A tyrosine on one of the β-strands of a Bacillaceae minor capsid protein lies in the middle of the site considered here, among other aromatic rings, aliphatic side chains and a few acidic groups. The binder is a nanobody of 118 residues, numbered sequentially rather than by an antibody convention.

Target sequence: MIQEFLKNKAKPVKPDLEWSVDYYTGLDRTGTVYYEGGRAAYQNDEAQTRRPEYMIFIRSSDFSEAEVTAHKLYKLFHMQTVDELVCVPELETCYRVYFIQAVSEPSRLGVSGDVMEYSLNLLITLKEEINDGGNTTN

Starting nanobody: ELQLVESGGGLVQAGGSLTVSCAASGFTFSDRSMHWSRQAPGKERELVATISYVGVTYYADTVKGRFTISRDNAKNTLYLQMNSLKPEDTAMYYCARMVFGNRPRLYWGQGTQVTVSG

This is the structural model for those sequences.
Amino acid sequence: MIQEFLKNKAKPVKPDLEWSVDYYTGLDRTGTVYYEGGRAAYQNDEAQTRRPEYMIFIRSSDFSEAEVTAHKLYKLFHMQTVDELVCVPELETCYRVYFIQAVSEPSRLGVSGDVMEYSLNLLITLKEEINDGGNTTN
Amino acid sequence: ELQLVESGGGLVQAGGSLTVSCAASGFTFSDRSMHWSRQAPGKERELVATISYVGVTYYADTVKGRFTISRDNAKNTLYLQMNSLKPEDTAMYYCARMVFGNRPRLYWGQGTQVTVSG
């Protein structure tokens, strides 16, 4: 899944956060990557290039940690040319990821239950690659 | 209008089984990860199970092996099959979906009560 791929790139920036995908816990010191929208499951009859949206959501009661982490992630992902294959066995398909960009700078959302929250919205430029069933991994 | 309507709750003896369901409307159900959560009296809300839009499942340790989350995209319906029920499973059960505005938030249905006696 693309959100898992994004989480794996994000985790080294602050590895001691608890990282997850698509899974809301409400806990302190977490980083979560959400698939925000778009039709990701069926693209084969349209223009091959898609730009689905993802959100990285950072929560920390250490307000400096939340801000610094969010901005480091912005620098990591904004305007990045990549060439990576991400396979989704459950869909029997692979995606070639070409480009990653932030929709904006990180948004400071404020404090919720003594925990500071930031969001970083990403736009991922990718293309479905035909993989004729020979892929048994990732 | 986004709606999540839970049903199928009731009173069940310990060791019994029950299936709760959630009818979804107002969005493209097949494109969304869906969740079951529960809240027992005097306790914090806890996530019970998640099913992704591609069918990948996650379970809380307290229910793993006993509960099964599933979805029927043709009927816009989410299910939770609960087996080997225990008194500590007594709670209000909520169907949930993540919604995105300025921040991610869980949108909850009204819930369905499951009570396990014995």

All structures and outcomes are computed: a score for the predicted interface, not an experiment, judges each variant.

That tyrosine is the target's Y34, and the nanobody's CDR3 covers it. CDR2 reaches toward target M1, E90 and L91, while CDR1 meets the backbone of target E36. Each variant is built from, and compared with, the best design so far, called the incumbent.

## Variant 1: R103P

R103, in CDR3, forms a salt bridge with target E117, rests against target L109 and hydrogen-bonds to that leucine's backbone. Proline here is predicted to destabilize the complex, and the variant has no reliable pose. Proline lacks arginine's charge and reach and also restricts the backbone, so either lost contacts or an altered loop could be responsible.

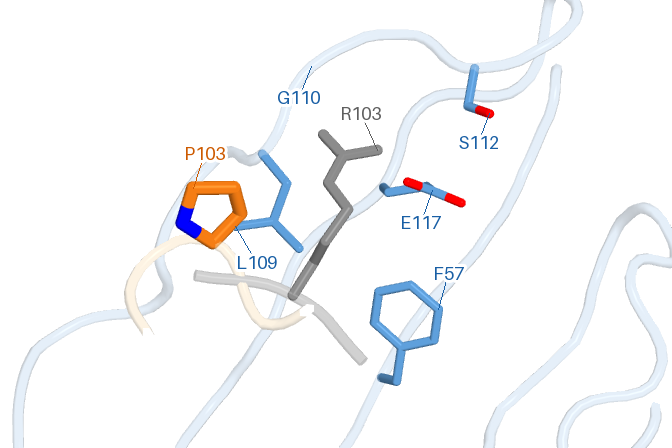
R103P near target L109 and E117, with the old side chain in gray, the new one in orange and target residues in blue. Here and below, any dashes link polar atoms that lie close in one sampled model; the text counts only contacts that most of the models share.

## Variant 2: M98F

M98 of CDR3 lies against target Y24 and Y34. With phenylalanine in its place, the design scores below the incumbent. No dependable structure emerges, but a flexible methionine may fit beside the two tyrosines more easily than a rigid ring does.

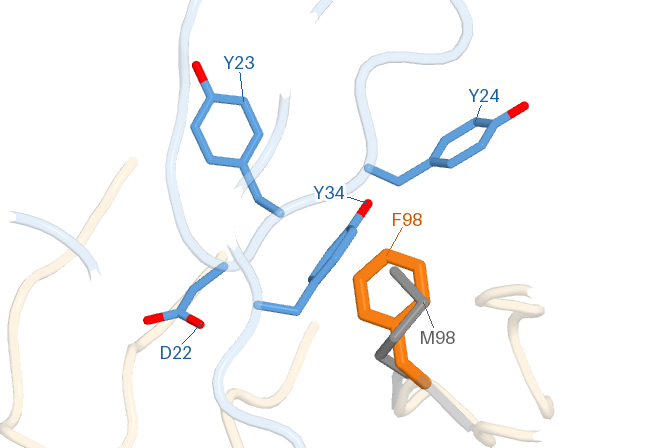
M98F beside target Y23, Y24 and Y34.

## Variant 3: V54R

In CDR2, V54 makes nonpolar contact with target M1 and L91. Substituting arginine is expected to reduce affinity. Where the arginine would lie is uncertain; a long, charged side chain probably suits this hydrophobic spot poorly, even with target E90 nearby.

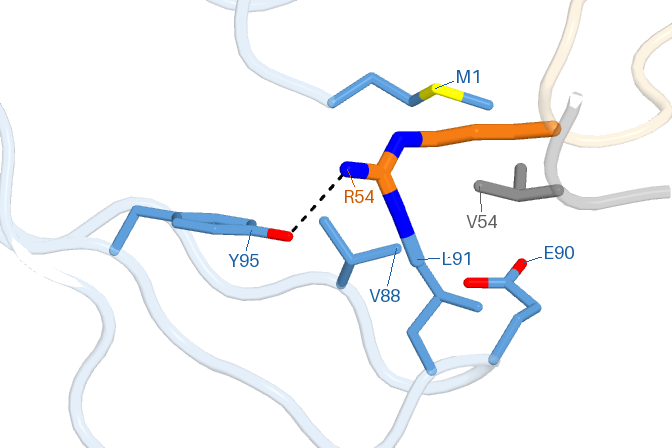
V54R among target M1, E90 and L91.

## Variant 4: V54Q/F100P

Glutamine replaces V54 beside target M1 and L91, and proline replaces F100, the CDR3 ring that touches target Y34, E36 and M55. The result is a predicted loss, with no trustworthy binding geometry. Removing the ring plausibly costs packing, although its effect cannot be separated from that of the glutamine.

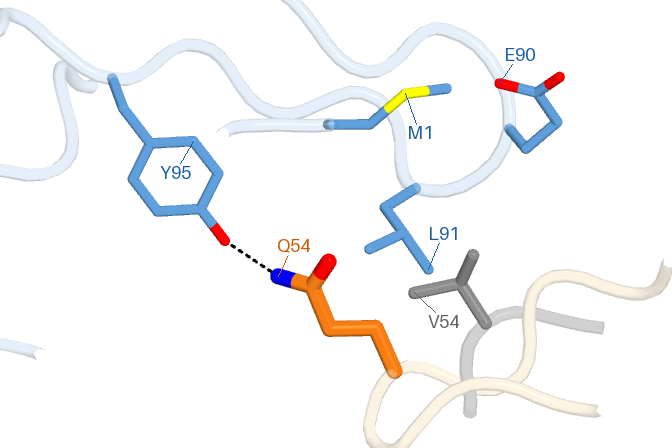
The V54Q substitution with target M1, E90 and L91.

## Variant 5: V54F

Phenylalanine keeps the hydrophobic character that V54 presents to target M1 and L91, while adding bulk. This variant is inferior by the score and cannot be placed with confidence. Since a charged and a nonpolar enlargement both lose, size may be the limitation at position 54.

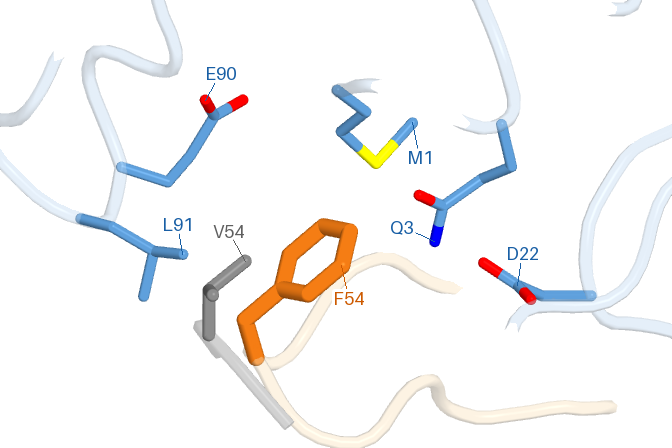
V54F near target M1, Q3, E90 and L91.

## Variant 6: V56K/R103I

V56 in CDR2, which leans on target E90, becomes lysine, and R103, the partner of target L109 and E117, becomes isoleucine. Together they are predicted to destabilize the complex. The structure is too uncertain to show whether lysine pairs with E90. Isoleucine cannot keep the salt bridge to E117, which is one possible cause.

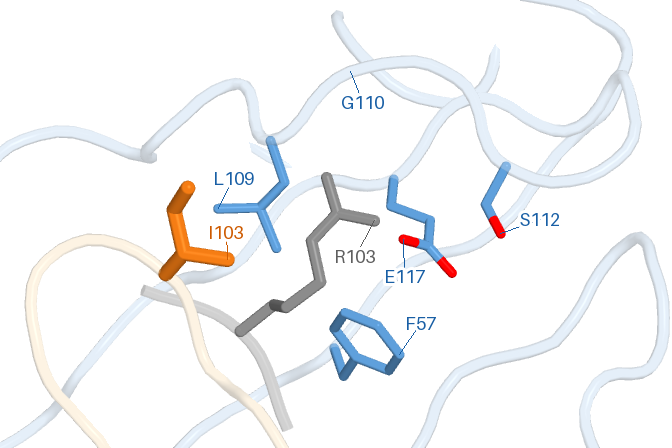
The R103I substitution with target F57, L109 and E117.

## Variant 7: L106F

Near the end of CDR3, L106 touches target Y24. Changing it to phenylalanine is expected to enhance affinity, and this variant becomes the incumbent. F106 has the same partner, so the gain probably reflects a better fit, with a flat aromatic ring offering the tyrosine more surface than a branched leucine does.

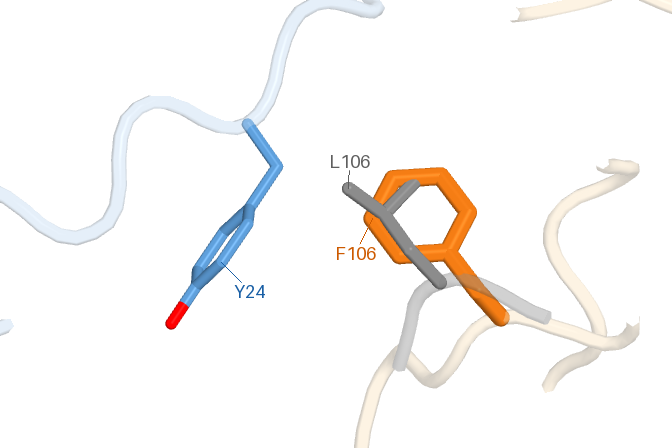
L106F next to target Y24.

## Variant 8: T50P

T50, at the start of CDR2, sits against Y23 in a target loop. The proline variant scores far below the incumbent, which now carries F106, and yields no credible pose. This position normally belongs to a β-strand of the nanobody fold, so proline may disturb the strand as well as the contact.

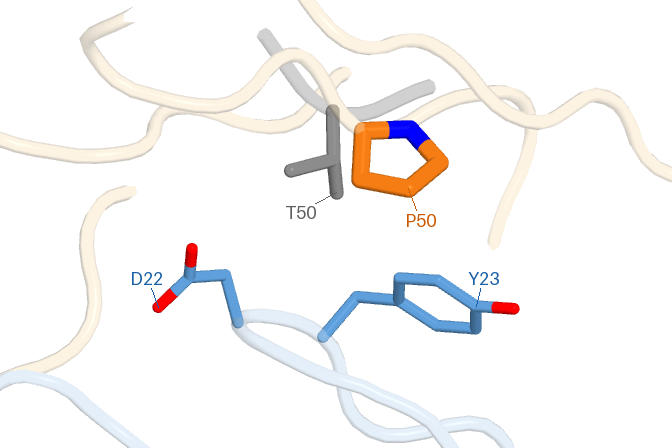
T50P beside target D22 and Y23.

## Variant 9: N102W/R103F

Adjacent CDR3 residues both become aromatic. N102 touches target L109 and hydrogen-bonds through its backbone to target S119, while R103 engages target L109 and E117. A large predicted loss follows, and the new contacts cannot be assigned. The rings may crowd this stretch of the interface, and neither offers a charge to E117.

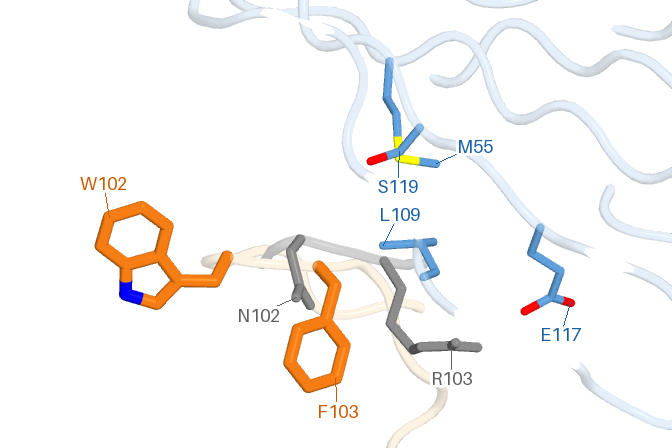
N102W/R103F with target M55, L109, E117 and S119.

## Variant 10: P104L

P104 of CDR3 nestles against target Y34, M55 and F57. Leucine, also nonpolar, is expected to reduce affinity sharply. The prediction settles on no clear arrangement, but hydrophobicity alone seems insufficient here. Proline's compact ring may both fit the patch and hold the loop in shape.

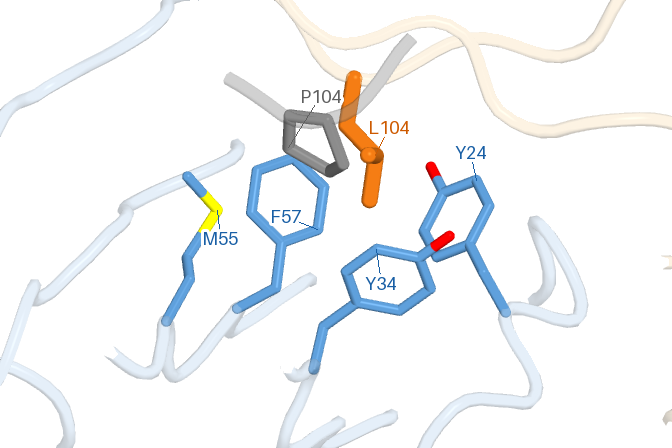
P104L among target Y24, Y34, M55 and F57.

## Variant 11: R32S

R32, in CDR1, donates a hydrogen bond to the backbone of target E36. Shortening it to serine gives a design that is superior by the score, and R32S is carried forward with L106F.

S32 only grazes target G37 and G38, but contacts appear elsewhere: nanobody D31 meets target Y35, and the backbone of nanobody G101 hydrogen-bonds to target N121. Removing the long arginine may let both loops settle closer. A side chain can make a hydrogen bond and still not be the best choice for its position.

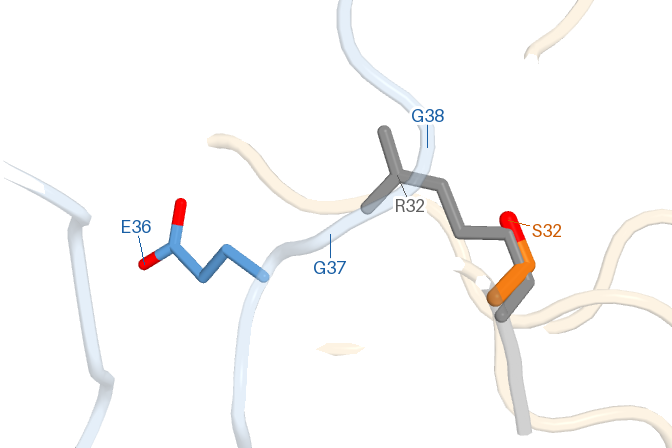
R32S near target E36, G37 and G38.

## Variant 12: T28D/V54A

T28 in CDR1 lies against target G38, shares a main-chain hydrogen bond with it, and also bonds to the backbone of target R39. V54 now touches target M1, E90 and L91. Replacing them with aspartate and alanine, respectively, is predicted to stabilize the complex, and both substitutions join the incumbent.

D28 merely brushes target A40, whereas A54 keeps its contacts with M1 and L91. Nearby, nanobody V56 gains contact with target M1 and E90, and nanobody Y58 with target V21. A smaller residue at 54 may let CDR2 approach more closely, consistent with the losses from larger ones, but neither substitution is tested alone.

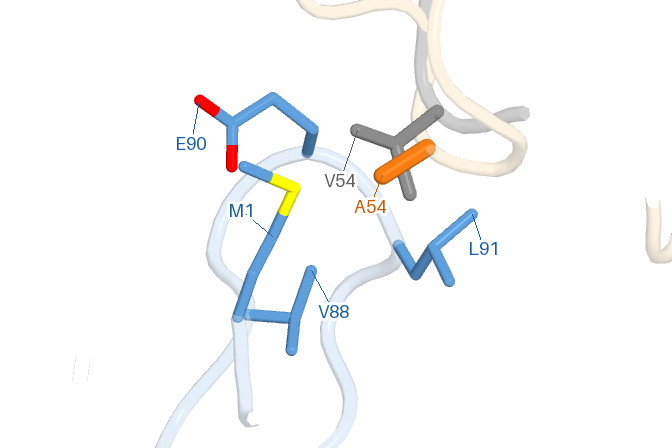
The V54A substitution with target M1, V88, E90 and L91.

## Variant 13: G101R

G101 in CDR3 uses its backbone to hydrogen-bond with target N121. Arginine at this position scores far below the incumbent, and its placement is unresolved. There may be little room for a side chain, or the loop may need backbone angles that glycine adopts most easily.

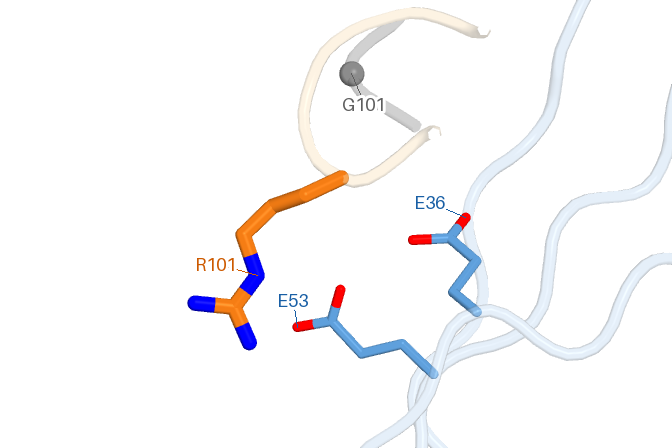
G101R, laid onto the earlier design's pose, near target E36 and E53.

## Variant 14: P104Y

Tyrosine replaces P104 where it meets target Y34, M55 and F57. The predicted loss is large, and no convincing complex is obtained. Aromatic neighbours do not guarantee room for another ring. As with leucine, extra bulk or the loss of proline's backbone constraint is the likely cause.

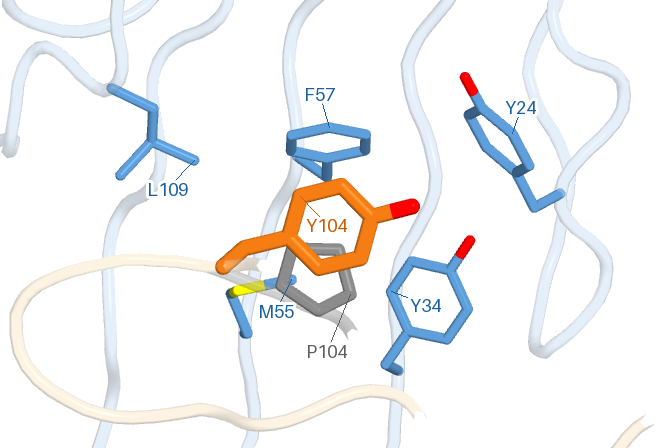
P104Y with target Y34, M55, F57 and L109.

## Variant 15: Y53R/V56Y

Both substitutions fall in CDR2, where Y53 rests on target Y35, R39 and L91, and V56 on target M1 and E90. The pair is predicted to destabilize the complex greatly, leaving its geometry in doubt. Arginine would bring a like charge near R39, and tyrosine may be too large for position 56; either could account for the result.

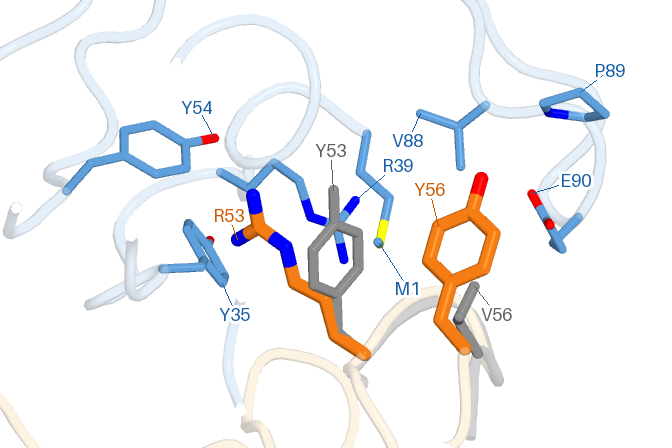
Y53R/V56Y, laid onto the earlier design's pose, with target M1, Y35, R39 and E90.

## Variant 16: D31E/R103G

D31 in CDR1 now touches and hydrogen-bonds to target Y35, bonds to the backbone of target G38, and forms a salt bridge with target R39. R103 still holds target L109 and E117. Lengthening the first to glutamate while cutting the second to glycine is expected to reduce affinity substantially.

E31 retains only the hydrogen bond to Y35, and G103 scarcely reaches target M55 and L109. Nanobody L47 also parts from target Y24, and the backbone hydrogen bonds from nanobody A60 to target Y23 and from G101 to target N121 disappear. Losing both salt bridges may loosen the wider interface, though each substitution's share is unknown.

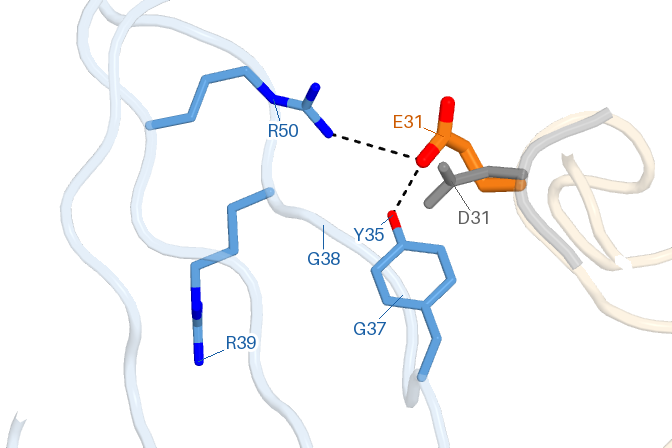
The D31E substitution with target Y35, G38 and R39.

## Variant 17: T50N

In the incumbent, T50 contacts both D22 and Y23 of the target. The asparagine variant is far inferior by the score.

N50 makes only glancing contact with D22. The nanobody also loses the contacts of L47 with target Y24 and V56 with target E90, along with the A60 hydrogen bond to Y23. New bonds from nanobody D28 and R97 to the backbone of target G38 and G37, respectively, do not compensate. The binder seems to shift away from the tyrosine loop, and together with T50P this suggests that threonine's short, branched shape helps seat it there.

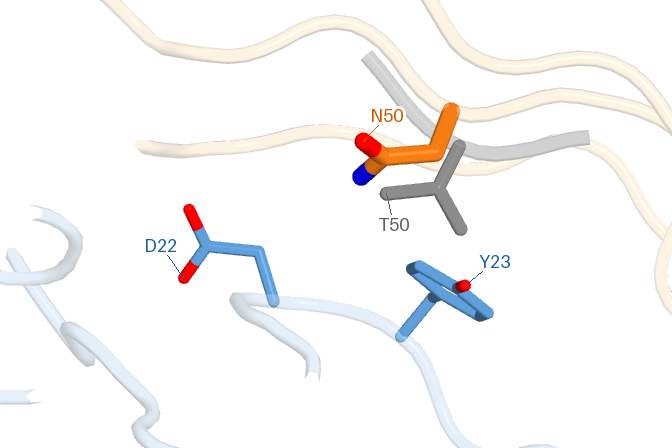
T50N next to target D22 and Y23.

## What the target asks of a binder

The best design is variant 12, which carries T28D/R32S/V54A/L106F. It scores far above the starting nanobody, and its interface is predicted with confidence.

Final sequence: ELQLVESGGGLVQAGGSLTVSCAASGFDFSDSSMHWSRQAPGKERELVATISYAGVTYYADTVKGRFTISRDNAKNTLYLQMNSLKPEDTAMYYCARMVFGNRPRFYWGQGTQVTVSG

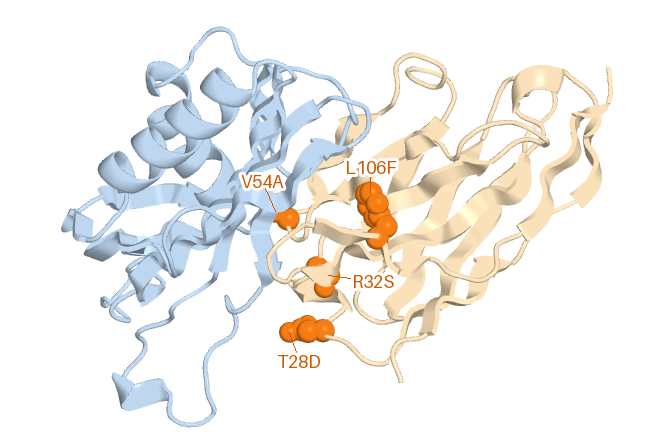
The final complex, with the target in pale blue, the nanobody in pale orange and the side chains that differ from the start as orange spheres.

The predictions favor a CDR3 that covers the target's Y34, M55 and F57 with closely fitted nonpolar groups: flexible M98, aromatic F100 and compact P104. At 106, phenylalanine is preferred to leucine against target Y24. G101 and N102 supply backbone hydrogen bonds to target N121 and S119, and R103 supplies a positive charge for target E117. Every variant lacking that arginine loses, although only proline is tested alone.

Outside CDR3, the predictions favor threonine at 50 against target D22 and Y23, supported by the nanobody's L47, Y58 and A60 along the same loop. Nanobody Y53 and the short, acidic D31 share target Y35 and R39. Small residues suit the neighbouring positions: serine at 32 and, less certainly, alanine at 54, with valine retained at 56. The contribution of D28 remains unresolved.

The predictions disfavor added bulk at 54, 98, 101 and 104, proline at 50 or 103, asparagine at 50, and changes that give up the salt bridges. On this surface, the only enlargement that yields a predicted gain by itself is the aromatic ring facing target Y24.